Designing a minibinder for a Xanthomonadaceae helix-turn-helix protein

Target helix-turn-helix protein: MANSHEPKRLNPQELSELHALPDDAVVTSIEAAAFLRLTPRTLAWTRSQRPESHPPHLVVGSRTIRYRMGDLRAHMKRRGADMEG

Starting 86-residue binder: LPNLSESLKQIIKEILEDLVYEREPKVEDLELSEEVQDEFVNMSMEVMSQYLSKKEIEELGAEIIPKLLDEFFDYIVERVKKRLAQ

Backbone model:
Amino acid sequence: MANSHEPKRLNPQELSELHALPDDAVVTSIEAAAFLRLTPRTLAWTRSQRPESHPPHLVVGSRTIRYRMGDLRAHMKRRGADMEG
Amino acid sequence: LPNLSESLKQIIKEILEDLVYEREPKVEDLELSEEVQDEFVNMSMEVMSQYLSKKEIEELGAEIIPKLLDEFFDYIVERVKKRLAQ
């Protein structure tokens, strides 16, 4: 159990389950960061400081941030397309 | 990598360690709590602004700042976990 220095990633099975979620599924920022291959800190910084580069998100209640899987998938496609140049 | 000196990073890390510990987070929340992650980012930017000008922070930008935040968090999470566990 000595893997605490890189706790930002879901294990392969958790990632597989995340990728299998339907587009209407709603996930946390931790799960969204893992799906996008970002750290939670990068996602949070980007949401605040570079909103144009951040995927659409939901605010539930007053402060809870959630993401729809379909929006994350669309965001990944745009990121991949931008890199194909 | 053009970023902060190691001595300045160490100063910032020590400040952040104390600030995070003072929040009394649950150990399991340090790496998985959205609230801890968001608060850590805000706290880190505030502490950095005490040592860097606005222009210097802007020059670091999206290429450097997220990497600094990750470096600070990785250093701090292990030390705060120890202090919380005693």

The target site includes a helix bearing P40, R41, W45 and R47, and a neighbouring patch formed by T28, S29, I30 and R66. The binder faces it mainly with helices 2 and 4. Every structure and binding outcome here is computed, and none is measured. Replacements are always in the binder, and each design is made from and compared with the parent sequence, the best so far.

1. Q: Binder E34 hydrogen-bonds to target S29 and pairs with R66, Q37 hydrogen-bonds to target R41, and D74 has no steady contact. Is E34R/Q37H/D74K a stronger binder? A: No, it is predicted to be far weaker, with no reliable pose. Placing a positive charge beside target R66 is a likely cause.

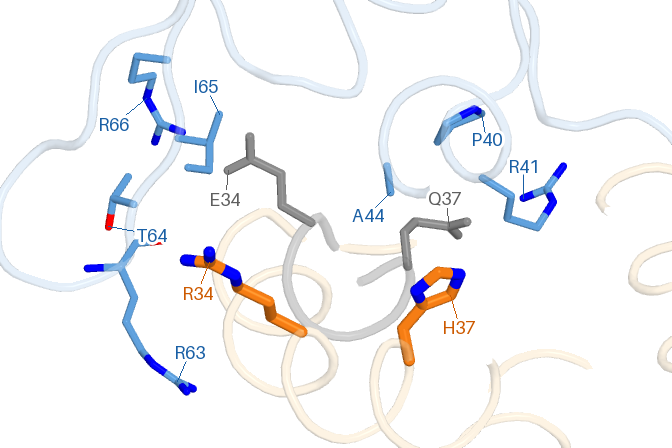
E34R/Q37H near target P40, R41 and R66, with old side chains gray, new ones orange and target residues blue. Here and below, any dashes link polar atoms that lie close in one sampled model; the text counts only contacts that most of the models share.

2. Q: Binder A62 rests on target W45 and F73 on target R41, while D74 is free. If built, would A62V/F73D/D74A beat the parent sequence? A: Probably not; it falls far short in prediction and docks uncertainly. Losing the aromatic ring against target R41 may contribute.

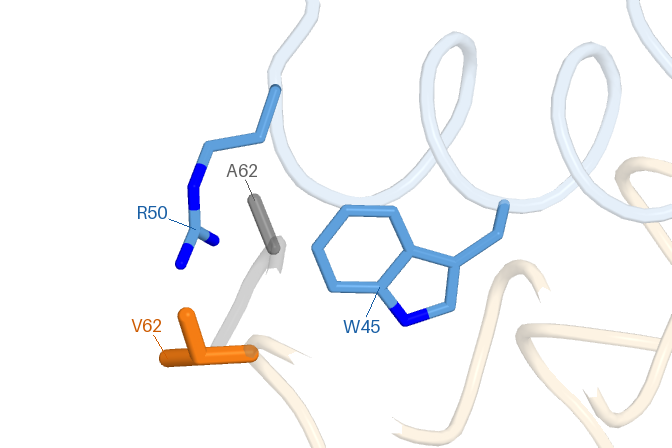
A62V near target W45 and R50.

3. Q: Binder E34 pairs with target R66, while Q37 and D70 both hold target R41. What is the binding outcome of E34N/Q37F/D70E? A: A large predicted reduction, without a clear pose. Asparagine lacks the charge and phenylalanine the hydrogen-bonding group that these arginines probably favor.

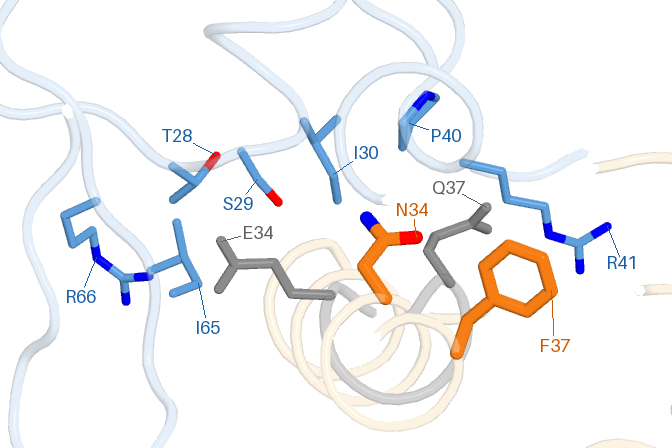
E34N/Q37F near target S29, R41 and R66.

4. Q: Binder E31 touches target P7, and V41 and A62 lie against target W45. Does E31H/V41A/A62Y leave binding better or worse? A: Much worse, the prediction says, and placement is uncertain. Alanine may leave a gap beside the tryptophan, or tyrosine may crowd it.

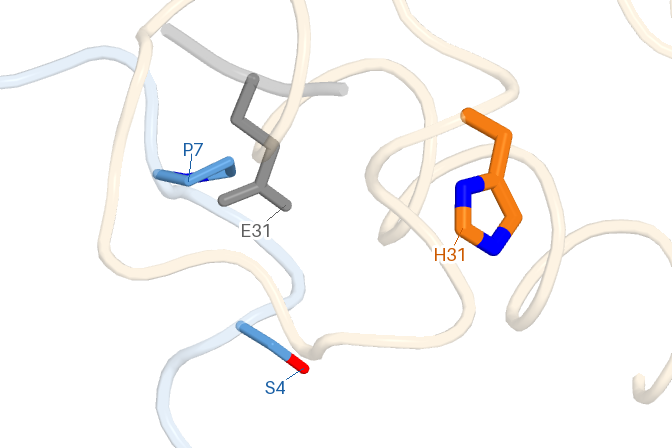
E31H near target S4 and P7.

5. Q: Binder Q37, in helix 2, meets target P40 and R41; I15 and D74 have no steady partners. Is I15K/Q37H/D74A a stronger binder? A: Yes, it is predicted to be stronger and becomes the parent sequence. Binder H37 keeps glutamine's packing and hydrogen bond, while E34 loses its packing against target T28 and S29. These contacts do not explain the gain, but Q37H and D74A now look unlikely to have sunk designs 1 and 2.

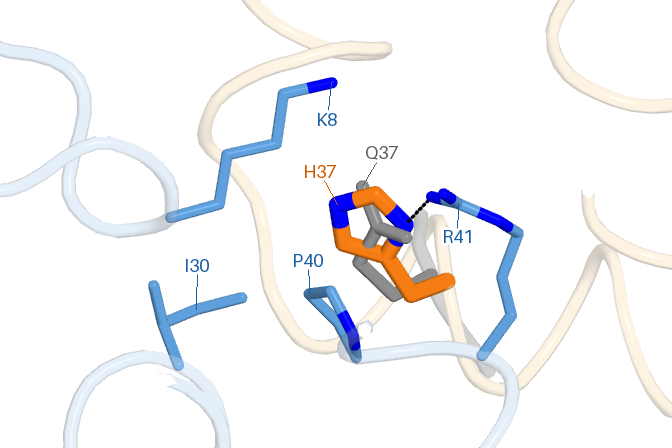
Q37H near target P40 and R41.

6. Q: Binder D38 forms a salt bridge with target R47, M45 leans on target W45, and E58 is free. Would D38Y/M45Y/E58D outdo the parent sequence? A: Probably not; modelled binding is far poorer, with no settled pose. Tyrosine cannot keep the salt bridge, and may fit the tryptophan less readily than flexible methionine.

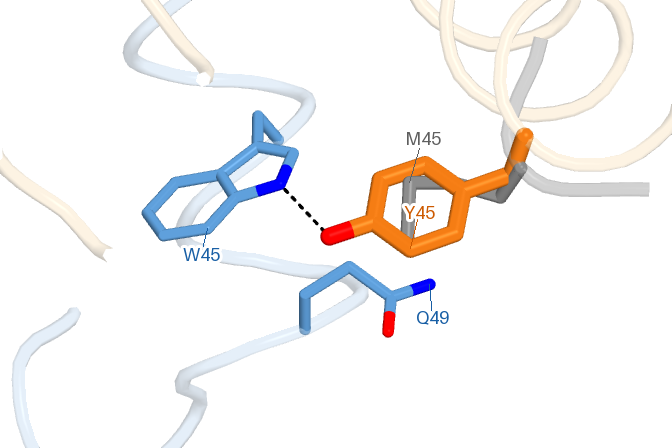
M45Y near target W45 and Q49.

7. Q: Binder L32 grazes target P7 and I30, E34 holds target S29 and R66, and L69 contacts target W45. What does L32R/E34H/L69V do to binding? A: It brings a steep computed drop and no dependable pose. The lost acid or the shorter reach of valine could be responsible.

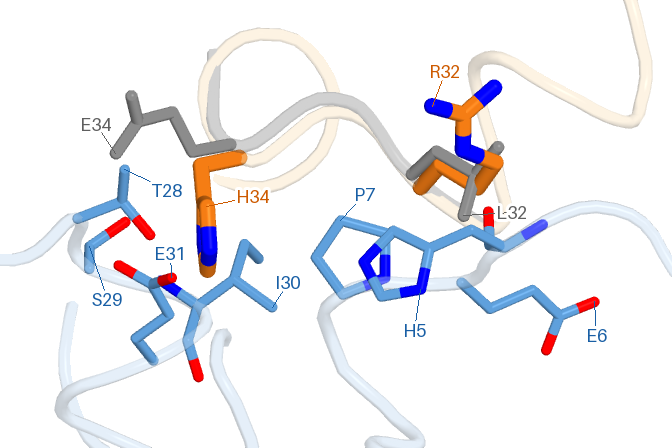
L32R/E34H near target P7, S29 and I30.

8. Q: Binder L19 in helix 1, D29 in a loop and E78 in helix 4 all lack steady target contacts. Is binding better or worse with L19K/D29N/E78K? A: Better, as modelled, so all three are carried forward. The new residues stay free, while binder E34 shifts its packing from target I30 to T28. The binder becomes less negative, but the contacts offer no clear explanation.

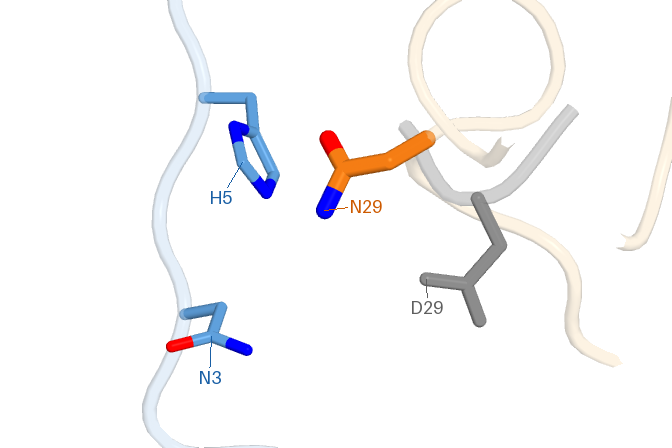
D29N near target N3 and H5.

9. Q: Binder L32 now touches target K8, M45 lies on target W45, and E63 is free. Does L32E/M45R/E63D bind more strongly? A: No, predicted binding is much weaker and the pose unresolved. Arginine may be a poor substitute for nonpolar methionine on a site already rich in positive charge.

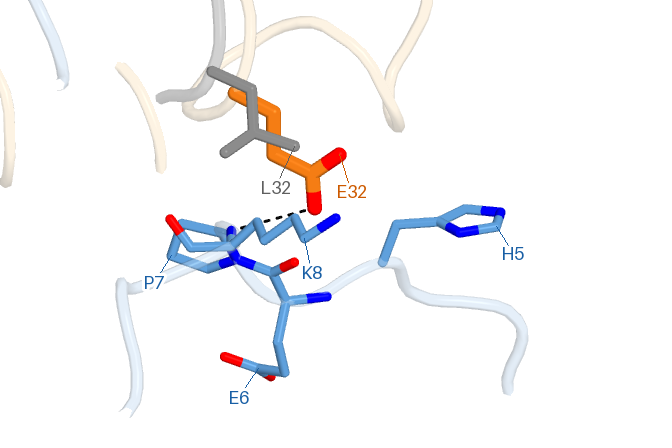
L32E near target P7 and K8.

10. Q: Binder E34 and D70 pair with target R66 and R41 respectively, and G61 brushes target W45 and R50. If made, would E34Q/G61V/D70Q beat the parent sequence? A: Probably not; it is expected to fall far short, with no trustworthy pose. Glutamine can hydrogen-bond but is neutral, suggesting that charge matters, although valine might also strain the loop.

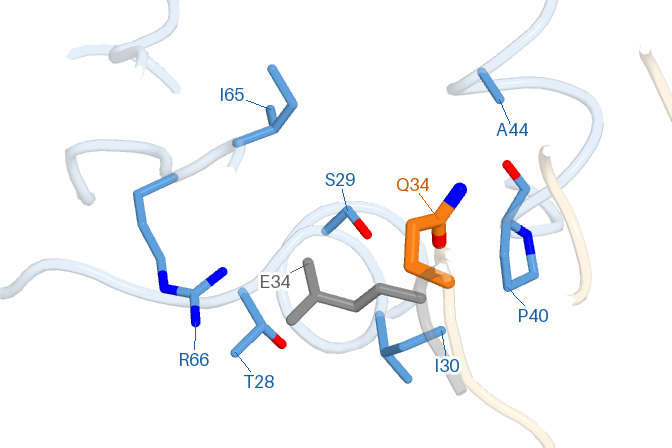
E34Q near target S29, I30 and R66.

11. Q: Binder L32 meets target K8, E34 holds target S29 and R66, and V41 nestles against target R41 and W45. What is the outcome of L32Y/E34W/V41R? A: A large reduction in predicted binding, with uncertain docking. Tryptophan removes a salt bridge, and the new arginine may repel target R41.

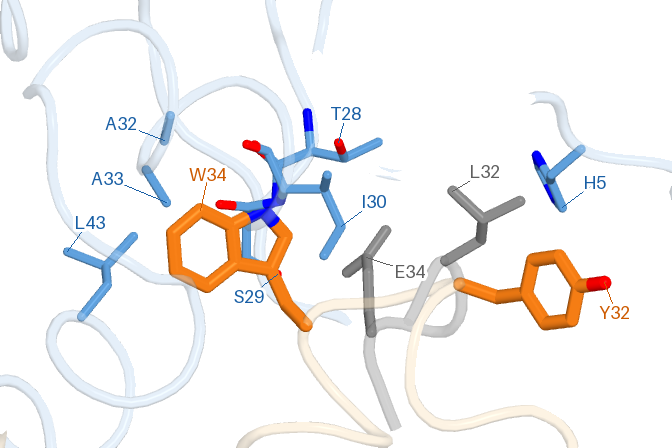
L32Y/E34W near target H5, S29 and I30.

12. Q: Binder E31 touches target K8, E34 pairs with target R66, and F40 lies along target R41. Does E31D/E34Y/F40E help or hurt binding? A: It hurts badly in prediction, and no firm pose emerges. Losing binder E34 is again a suspect, though that replacement never comes alone.

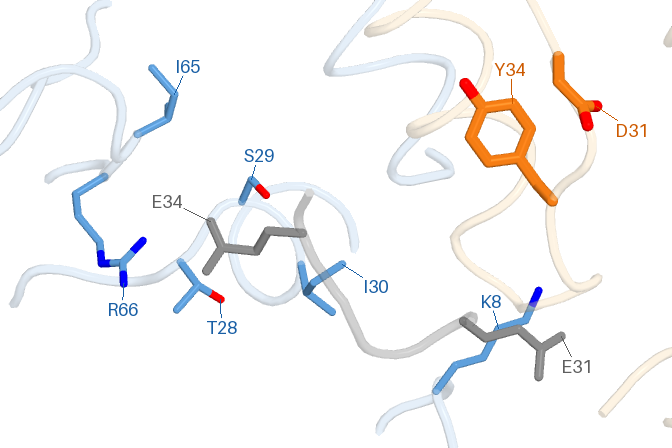
E31D/E34Y near target K8, S29 and R66.

13. Q: Binder L32 contacts target K8, I65 sits on target W45, and Q50 is free. Is L32E/Q50E/I65L a stronger binder? A: No, it is modelled as weaker, though it still docks. Binder E32 touches target P7 and hydrogen-bonds to the K8 backbone, and L65 stays on target W45. Helix 4 gains contacts with target S4 and H5, but binder D70 nears the like-charged target E6. Repulsion or a poorer leucine fit may outweigh the additions.

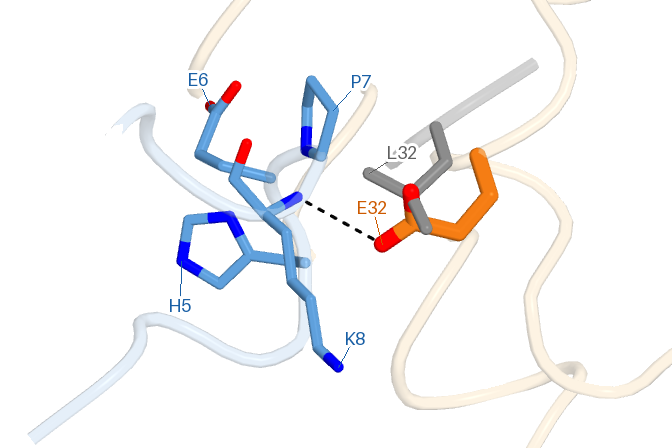
L32E near target E6, P7 and K8.

14. Q: Binder E31 rests on target K8, L69 on target W45, and D70 bonds to target T39 and R41. Would E31Y/L69Q/D70Q surpass the parent sequence? A: Probably not; computed binding is far weaker, with no convincing placement. Helix 4 gives up both a nonpolar side chain and an acid, and either could matter.

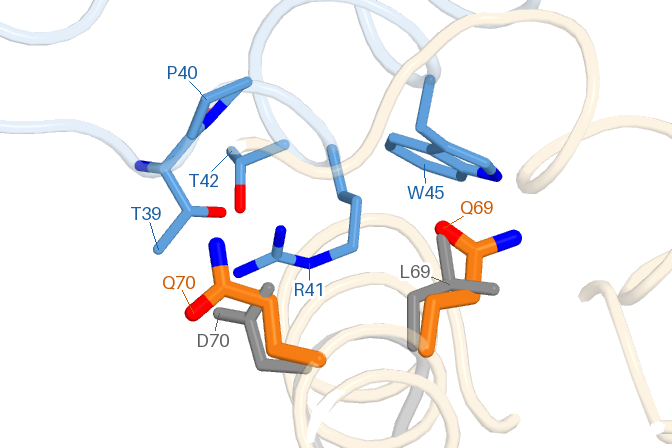
L69Q/D70Q near target T39, R41 and W45.

15. Q: Binder E31 and L32 touch target K8, while V41 meets target R41 and W45. What happens to binding with E31A/L32F/V41Y? A: It is predicted to fall sharply, leaving the pose unclear. Tyrosine may be too bulky for valine's place; together with the alanine and arginine designs, this hints at a need for a close nonpolar fit.

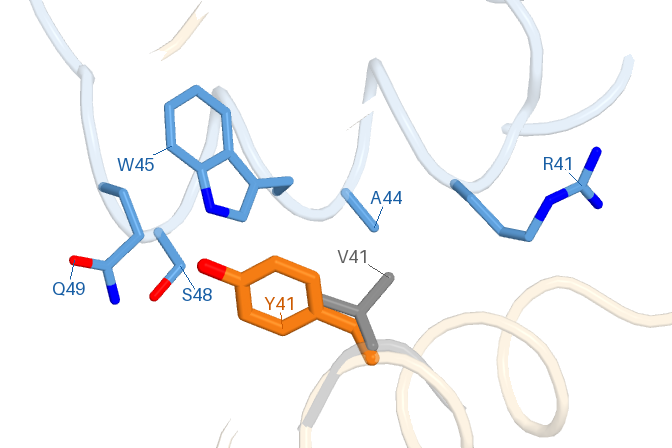
V41Y near target R41, A44 and W45.

16. Q: In the binder, loop residue L30 is free, L32 touches target K8, and D38 pairs with target R47. Does L30M/L32N/D38E leave binding better or worse? A: Better, by prediction, and it becomes the parent sequence. Binder N32 hydrogen-bonds to the target K8 backbone, E38 keeps the salt bridge, and M30 stays free. Binder E34 regains target I30, and F73 reaches target H5. The longer acid or the new contacts may help. Binder D70 nears target E6 here too, so that repulsion alone is unlikely to explain design 13.

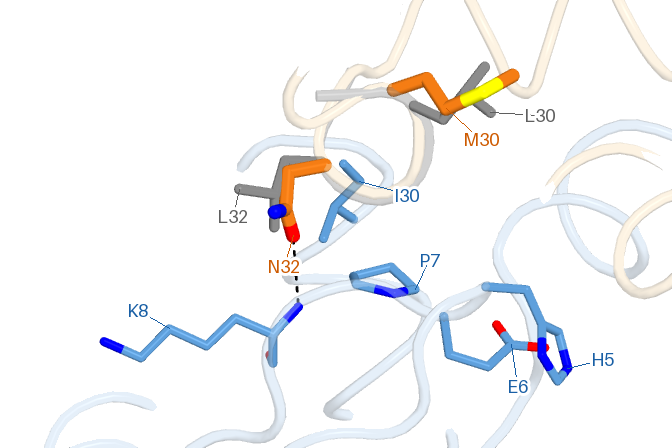
L30M/L32N near target P7, K8 and I30.

17. Q: Binder E31 now lies against target H5 and E6, while I11 and I76 have no steady partners. Is I11K/E31H/I76V a stronger binder? A: Yes, it is predicted to be stronger, and the replacements are kept. Binder H31 rests on target P7, while K11 and V76 remain free. Binder N32 loses its hydrogen bond, H37 leaves target P7, and D70 no longer sits near target E6. Less acid beside that glutamate may help, though no replacement is tested alone.

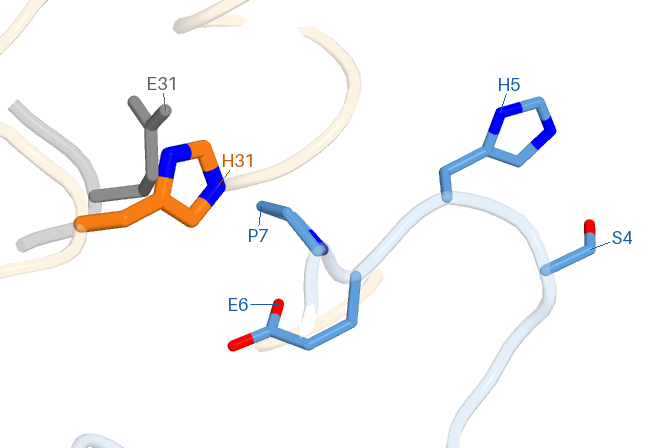
E31H near target H5, E6 and P7.

Design 17 is the best overall and is predicted to bind far better than the start. It combines the replacements of designs 5, 8, 16 and 17.

Final sequence: LPNLSESLKQKIKEKLEDKVYEREPKVENMHNSEEVHEEFVNMSMEVMSQYLSKKEIEELGAEIIPKLLDEFFAYVVKRVKKRLAQ

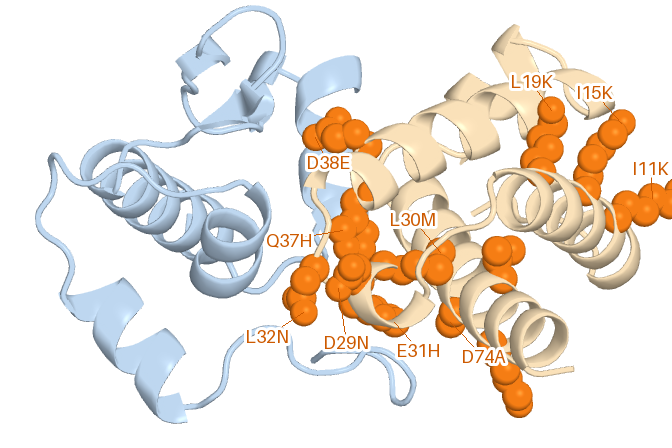
The whole final complex, with the target pale blue, the binder pale orange and side chains that differ from the start as orange spheres.

For this target, the predictions favor nonpolar packing around its W45 and acids facing its arginines. Binder V41, M45, A62, I65, P66 and L69 surround the tryptophan. Binder E34 pairs with target R66 and hydrogen-bonds to S29, aspartate or glutamate at binder position 38 meets target R47, and binder D70 holds target T39 and R41. That arginine also takes a hydrogen bond from glutamine or histidine at binder position 37 and lies against the ring of binder F73.

The predictions disfavor designs that remove those acids or alter the size or polarity of the cluster around target W45, although grouped replacements leave each one's share uncertain. They favor preserving this central chemistry while varying the binder loop at positions 29 to 32 and residues away from the interface.